Side-chain preferences of a minibinder against a bacterial molybdenum cofactor guanylyltransferase

The target was a probable molybdenum cofactor guanylyltransferase from bacteria. Its binding site centred on a largely hydrophobic loop and a neighbouring helix, bordered by acidic residues and lysines. The binder, a 63-residue minibinder, faced this site with two helices.

Target sequence: MRGDSKNTDNSQTGLHEDIIGVILAGGKSTRYGRNKALEQIQGRPLIEHVIQVMSCLFKDIMLMTNTPDEYAYLGLPMVEDIIKGLGPIGGIYTALKVMDKEAGFFLACDMPCLSRDLIRYIVSIRDDFDVVVPRVGWKIEALHGIYGKRCIRPIERNIDKGIYQVIRVFQDVSVRYVEEEEIRKFDPDLRSFLNVNSPEELRRIQDLWQNSS

Starting binder sequence: MAEKTLRLLARIMRLIEDERDPRKKRRLVGAGYRFLRSVDRYVGASPERVRELRRELERLAAA

Predicted structure:
């Protein structure tokens, strides 16, 4: 047994350095009267579950937030949107403009059941695509995937036209869809894309944690 | 974390310096000031360093 984990160096030396991890925490999420990203599962806020997965995979991580006071305790670099009020595309755009890597792996902050192996796989098949995202049936998981800097100009054109849906960029760039059969090799139950949207969903995820061993 | 955050500010300043479109430049300048506020509040840079960075941002905004 490796009882020698006195180090984050092994994680750091095995971490992707050419892609930055980007966590999107920019939405209004007060349906409960509180910030959804800070609701707890197993004693930790949702966003911290996402950070834990990211820190095992990417050397550099940044947080996109328009409420930095709420997240300052996390100790991550934080950036506010260049253009406010655009939803997720605003955070993606801003990250692409300011980051020093050619691509980022983007994750929503409310996905507590991410698969490290799936994320590793997505990075491994990027090749030179502008976007790499999962597709399950007819649903594209636009906030779980890779976006490269070549998306900047198409995003700017859409913003200028008042088009803010992320997937509306995909017709103008090269996209690798990760199909369901590929996903299930690493995440057979499709748990990666579970979002916490209600107290009932939170309880269901907590039940999954209790039965995991 | 201070070093990575300061590198991001430097990146924003280079984007301002290179931007030719006045509307896009104004947006980047706004982002620069918001980011400088974050450096001031959360990173613990010295007051002297923050003043220097503010002067540089003001210079870039005026160009």
């Amino acid at each position: 047994m490796r009882g020698d984990s006195k180090n984050t160096d092994n994680s750091q030396t095995g971490l992707h350095e050419d892609i930055i991890g980007v966590i999107l925490a920019g939405g209004k999420s007060t349906r409960y009267g509180r910030n959804k990203a800070l609701e707890q599962i197993q004693g930790r806020p949702l966003i911290e579950h996402v950070i834990q997965v990211m820190s095992c995979l990417f050397k550099d991580i940044m947080l996109m937030t328009n409420t930095p006071d709420e997240y300052a305790y996390l100790g991550l670099p934080m950036v506010e949107d260049i253009i406010k009020g655009l939803g997720p595309i605003g955070g993606i755009y801003t990250a692409l403009k300011v980051m020093d890597k050619e691509a980022g792996f983007f994750l929503a902050c409310d996905m507590p059941c991410l698969s490290r192996d799936l994320i590793r796989y997505i990075v491994s098949i990027r090749d030179d695509f502008d976007v790499v995202v999962p597709r399950v049936g007819w649903k594209i998981e636009a906030l779980h995937g890779i976006y490269g800097k070549r998306c900047i100009r198409p995003i700017e054109r859409n913003i200028d036209k008042g088009i803010y849906q992320v997937i509306r960029v995909f017709q103008d760039v090269s996209v690798r869809y990760v199909e369901e059969e590929e996903i299930r090799k690493f995440d057979p139950d499709l748990r990666s894309f579970l979002n916490v949207n209600s107290p009932e969903e939170l309880r269901r995820i907590q039940d999954l944690w209790q039965n995991s061993s | 974390m201070a070093e990575k955050t300061l590198r991001l500010l430097a990146r924003i300043m280079r984007l301002i310096e290179d931007e030719r479109d006045p509307r896009k430049k104004r947006r980047l300048v706004g982002a620069g000031y918001r980011f400088l506020r974050s450096v001031d509040r959360y990173v613990g840079a010295s007051p002297e360093r923050v003043r220097e960075l503010r002067r540089e941002l003001e210079r870039l905004a005026a160009a």

Each mutant was compared with the parent sequence, meaning the best design at that point. All structures and effects described here were predicted by modelling, and none was checked by experiment.

1. Y42H replaced Tyr42 in the binder's second helix, which lay against target Pro68, Asp69, Ala72 and Met78 and hydrogen-bonded to the side chain and backbone of Asp69. The mutant scored above the starting design and became the parent sequence. His42 kept a hydrogen bond to Asp69 and packed against Asp69 and Ala72, suggesting that a compact polar ring suited this acidic edge.

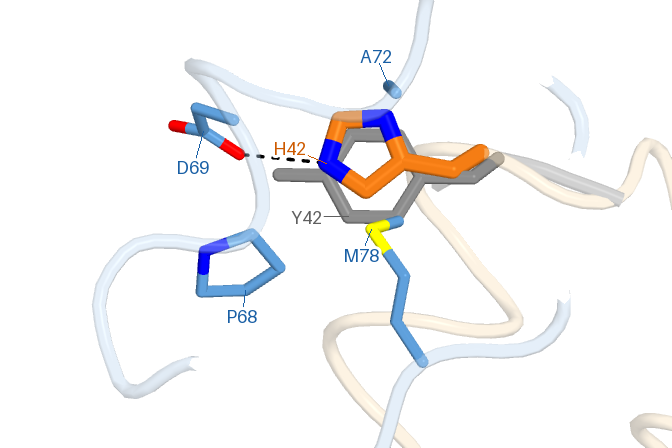
Y42H beside target Pro68, Asp69, Ala72 and Met78, with the old side chain gray, the new one orange and target residues blue. Only one of the repeated predictions is pictured each time, with dashes for its possible hydrogen bonds; the discussion ignores those that don't recur across predictions.

2. R34Q/H42Y restored the tyrosine in place of the histidine bonded to target Asp69 and changed binder Arg34. This second-helix arginine had formed a salt bridge with target Glu80, packed against Glu80 and Lys84, and hydrogen-bonded to the backbone of Asp81 and Ile82. The pair underperformed in silico. Gln34 touched Glu80 and hydrogen-bonded to Lys84 but lacked the bridge and backbone bonds, a loss that may have added to the cost of restoring Tyr42.

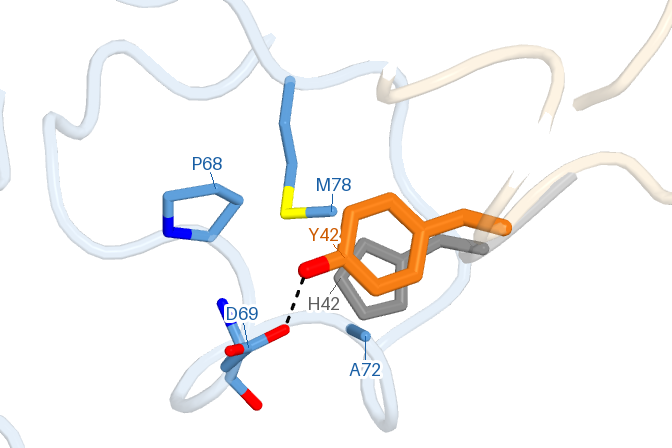
H42Y with target Pro68, Asp69, Ala72 and Met78.

3. T5M/F35R altered first-helix Thr5, which grazed target Pro77, and second-helix Phe35, which rested on target Met78 and Val79. The combination was predicted to be very harmful. Met5 packed against Pro77, Arg35 hydrogen-bonded to the Met78 backbone, and binder Leu8 gained contacts with Pro77 and Val79, but binder Ile12 left target Val98. Placing a charge on a hydrophobic patch was a plausible cause, although neither mutation was isolated.

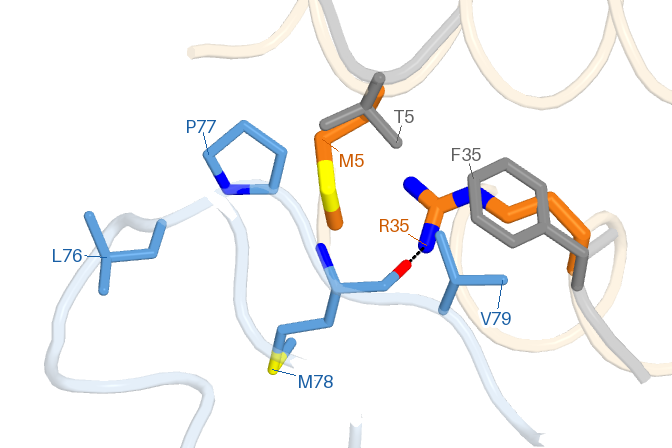
F35R and T5M with target Leu76, Pro77, Met78 and Val79.

4. In the first helix, K4H/L8V replaced Lys4, salt-bridged to target Asp60, and Leu8, in contact with target Val98. This mutant scored below the parent sequence. His4 touched target Ile20, Asp60 and Pro77, Val8 still reached Val98, and binder Arg7 took over the Asp60 bridge. Arg7 also approached the like-charged target Lys101, however, and binder Arg34 lost its bond to the target Ile82 backbone; either change may have contributed.

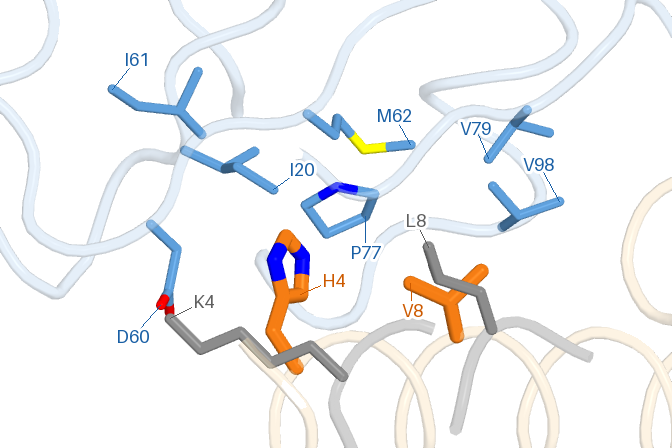
K4H and L8V with target residues including Ile20, Asp60, Pro77 and Val98.

5. R34Y/S38I exchanged Arg34, with its polar network around target Glu80, and second-helix Ser38, which only brushed target Pro68 and Met78. The mutant scored far below the parent sequence. It could not be placed reliably on the target, so loss of the arginine network and crowding by isoleucine remained conjectures.

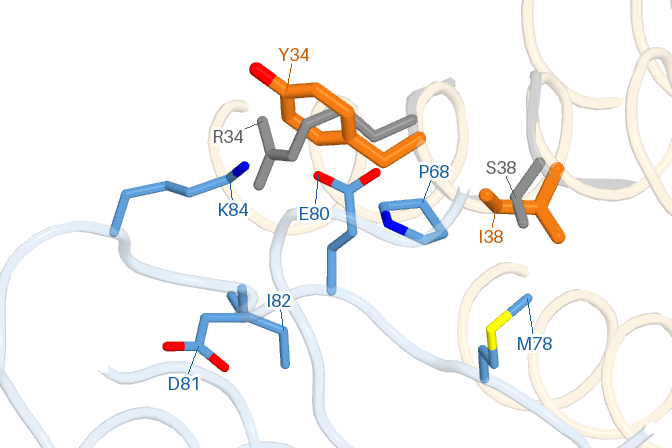
R34Y and S38I laid onto the parent's pose, near target Pro68, Met78, Glu80, Asp81, Ile82 and Lys84.

6. L8F/R34K enlarged the leucine on target Val98 and substituted lysine for the arginine bridging to target Glu80. Together the mutations were predicted to be harmful. Phe8 spread across target Met62, Pro77, Val79, Val98 and Met99, whereas Lys34 lay against Glu80 and Lys84 without the salt bridge or backbone bonds. Positive charge alone apparently did not reproduce the bonding of a guanidinium group, though the bulk of Phe8 could also have mattered.

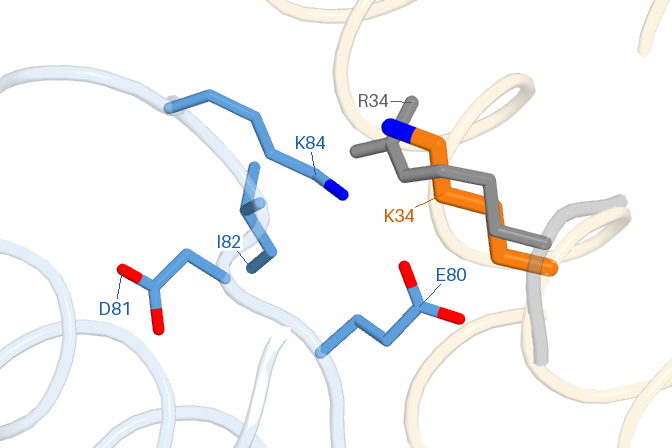
R34K with target Glu80, Asp81, Ile82 and Lys84.

7. R37Y/R41N changed two second-helix arginines, Arg37 and Arg41, which formed salt bridges with target Glu80 and Asp69, respectively. In silico, the mutant underperformed by a wide margin. No dependable binding geometry emerged. Weaker charge complementarity was a likely explanation, but the share of each mutation was unknown.

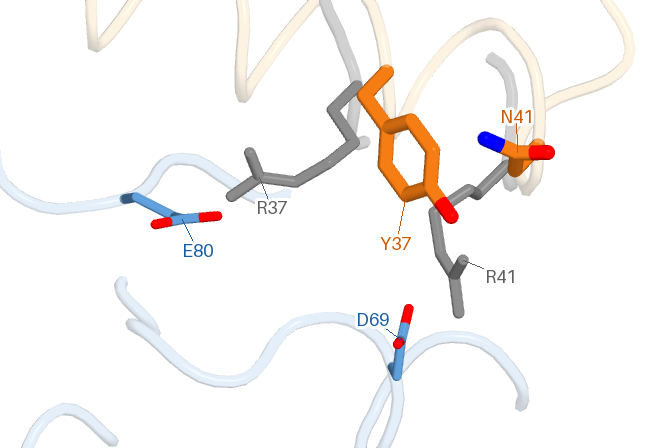
R41N and R37Y with target Asp69 and Glu80.

8. R34Y/F35H replaced adjacent binder residues, the arginine bonded to target Glu80, Asp81 and Ile82 and the phenylalanine on target Met78 and Val79. This pair was predicted to be strongly harmful. The binder's placement was uncertain, perhaps because polar and hydrophobic contacts with the same loop were disturbed at once.

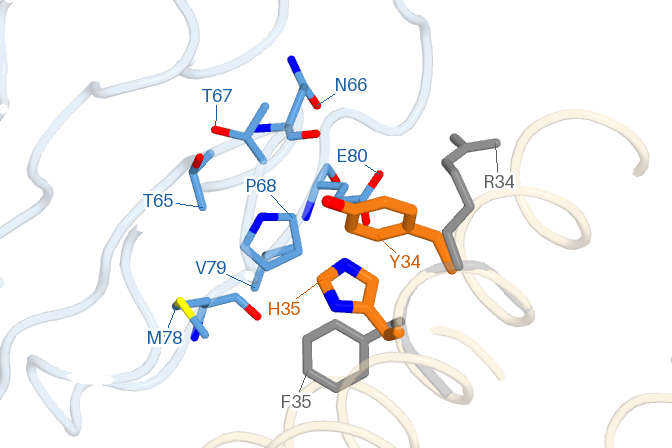
R34Y and F35H laid onto the parent's pose, near target residues including Pro68, Met78, Val79 and Glu80.

9. In R34W/R41K, the arginines paired with target Glu80 and Asp69 became tryptophan and lysine. The mutant scored below the parent sequence. Lys41 preserved the Asp69 bridge, while Trp34 lay against target Glu80 and Lys84 without polar bonds, making position 34 the likelier source of the decline.

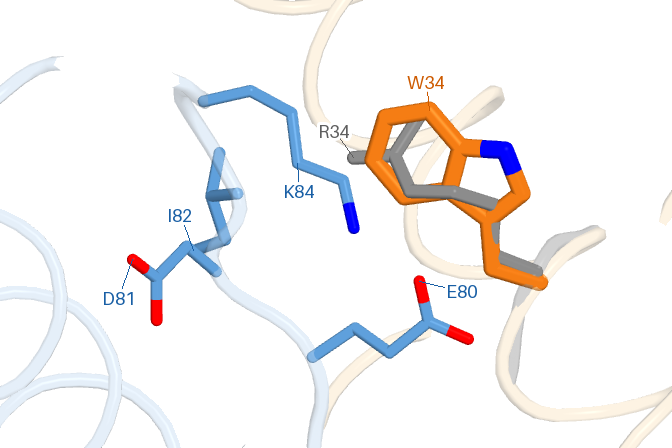
R34W with target Glu80, Asp81, Ile82 and Lys84.

10. R11E/R34Y changed the arginine at target Glu80 together with first-helix Arg11, which hydrogen-bonded to the target Lys97 backbone, touched Val98 and sat near Lys149. The mutant greatly underperformed in silico, and its contacts could not be assigned with confidence. Every mutant containing Tyr34 had fared similarly, which cast suspicion on that residue, although each carried a second mutation.

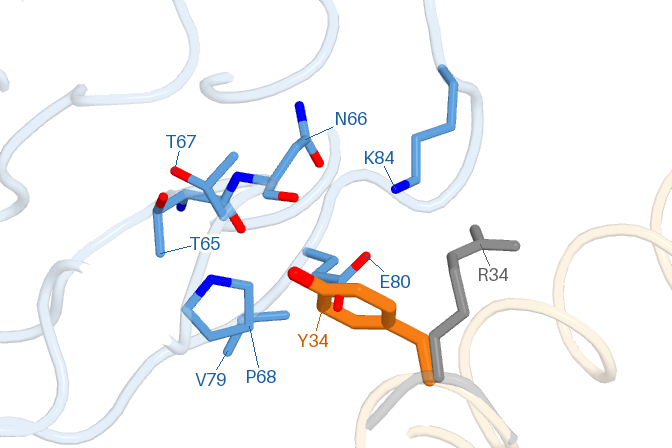
R34Y laid onto the parent's pose, near target residues including Pro68, Val79, Glu80 and Lys84.

11. H42V put valine in place of the histidine that hydrogen-bonded to target Asp69 and touched Ala72. The mutation was predicted to be harmful. Val42 packed against target Ala72 and Met78 but no longer engaged Asp69, consistent with a preference for a compact hydrogen-bonding side chain over hydrophobic contact alone.

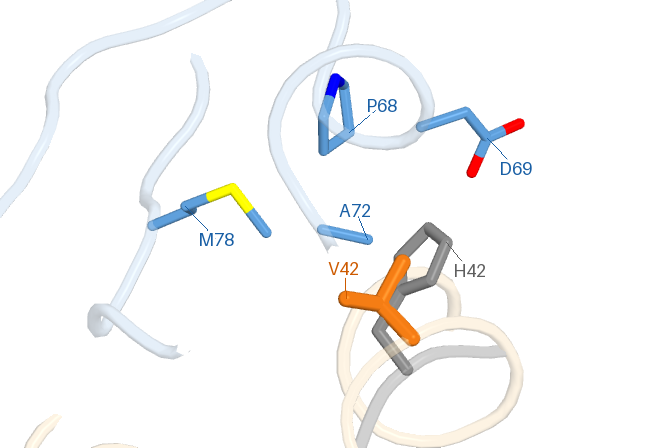
H42V with target Pro68, Asp69, Ala72 and Met78.

12. R11D reversed the charge of binder Arg11, which contacted target Lys97 and Val98 close to the positively charged Lys149. This single mutant scored far below the parent sequence and yielded no reliable placement. Any attraction to Lys149 seemed insufficient, possibly because the short aspartate could neither cover Val98 nor donate a side-chain hydrogen bond.

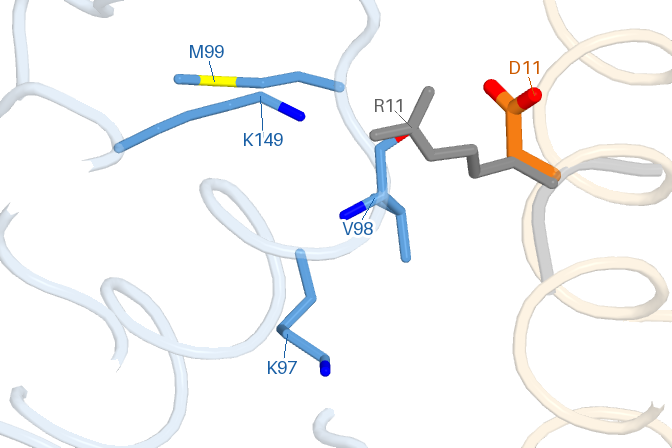
R11D with target Lys97, Val98, Met99 and Lys149.

13. L8I/R27Q altered Leu8, on target Val98, and second-helix Arg27, on target Ile83. The mutant outperformed the parent sequence in silico, and both mutations were carried forward. Ile8 reached target Val79 as well as Val98, Gln27 stayed on Ile83, and binder Arg23 gained a salt bridge with target Asp160. Better hydrophobic fit or the new bridge may have helped, but neither mutation could be credited alone.

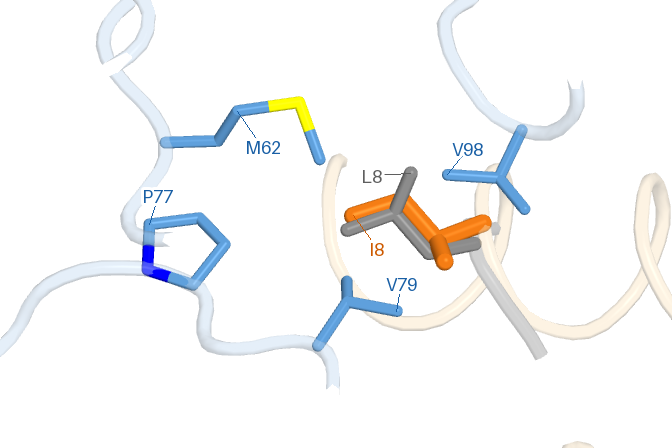
L8I with target Met62, Pro77, Val79 and Val98.

14. L15F/R41A replaced first-helix Leu15, which leaned on target Lys97, and Arg41, the partner of target Asp69. The pair was predicted to be harmful. Phe15 retained the Lys97 contact, whereas Ala41 made no lasting contact with the target, so the missing salt bridge was the more probable cause.

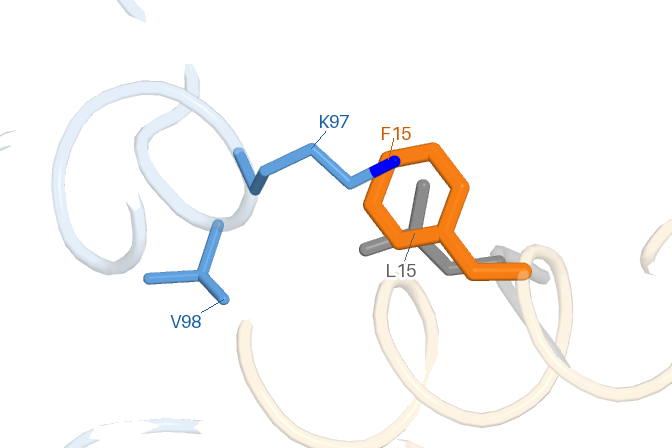
L15F with target Lys97 and Val98.

15. A2K/F35L changed first-helix Ala2, which had no persistent target contact, and Phe35, which in this parent rested on target Val79. The mutant scored above the parent sequence and replaced it. Lys2 also stayed clear of the target, and Leu35 only grazed Met78. Binder Arg7 lost a salt bridge to target Asp100, and binder His42 lost contact with Met78. The contacts did not explain the improvement.

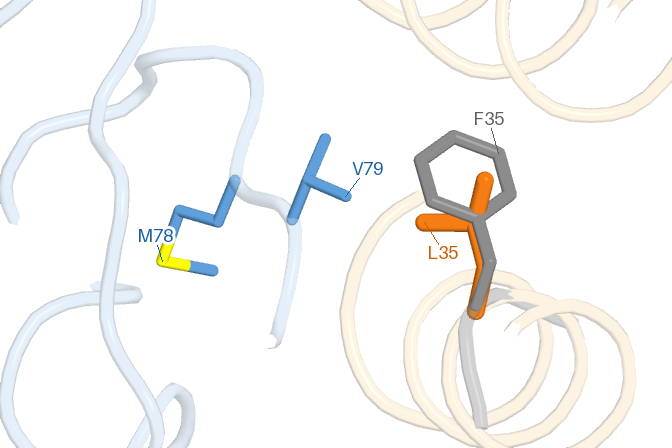
F35L with target Met78 and Val79.

The best design overall carried A2K/L8I/R27Q/F35L/Y42H. It scored far above the starting design, and its interface was predicted with confidence.

Final binder sequence: MKEKTLRILARIMRLIEDERDPRKKRQLVGAGYRLLRSVDRHVGASPERVRELRRELERLAAA

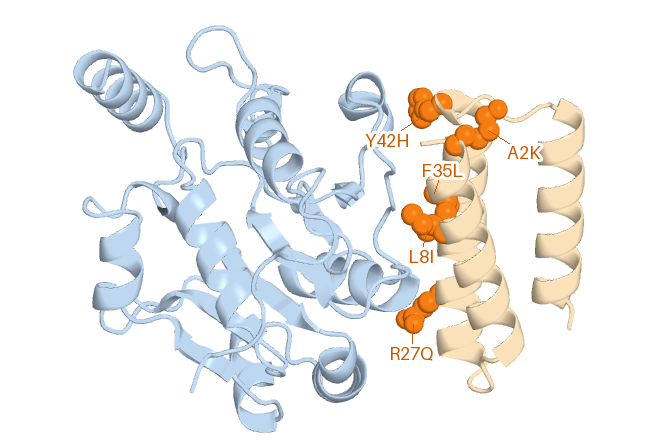
The final complex, with the target pale blue, the binder pale orange and side chains that differ from the start shown as orange spheres.

The predictions favoured a hydrophobic centre flanked by polar anchors. In the final model, binder Met1 lay on target Gly75, Leu76 and Pro77. Binder Ile8 spanned target Val79 and Val98, with binder Ile12 on Val98 and Leu15 on Lys97. From the second helix, Leu28 and Ala31 covered target Ile82, and Gln27 met Ile83. Around this centre, binder Lys4, Lys24, Arg34 and Arg41 paired with target Asp60, Asp160, Glu80 and Asp69, respectively.

The clearest preferences, supported by single mutations, were for histidine over tyrosine or valine at binder position 42 and for arginine over aspartate at position 11. Paired mutations suggested arginine at 34, where it bonded to both a carboxylate and the loop backbone, positive side chains at 4 and 41, and isoleucine at 8. Leucine was accommodated at 35. The predictions disfavoured an acid at 11 and, with the caution due to paired changes, every tested replacement of Arg34, polar or charged residues at 35, and removal of the positive charges facing target Asp69 and Glu80.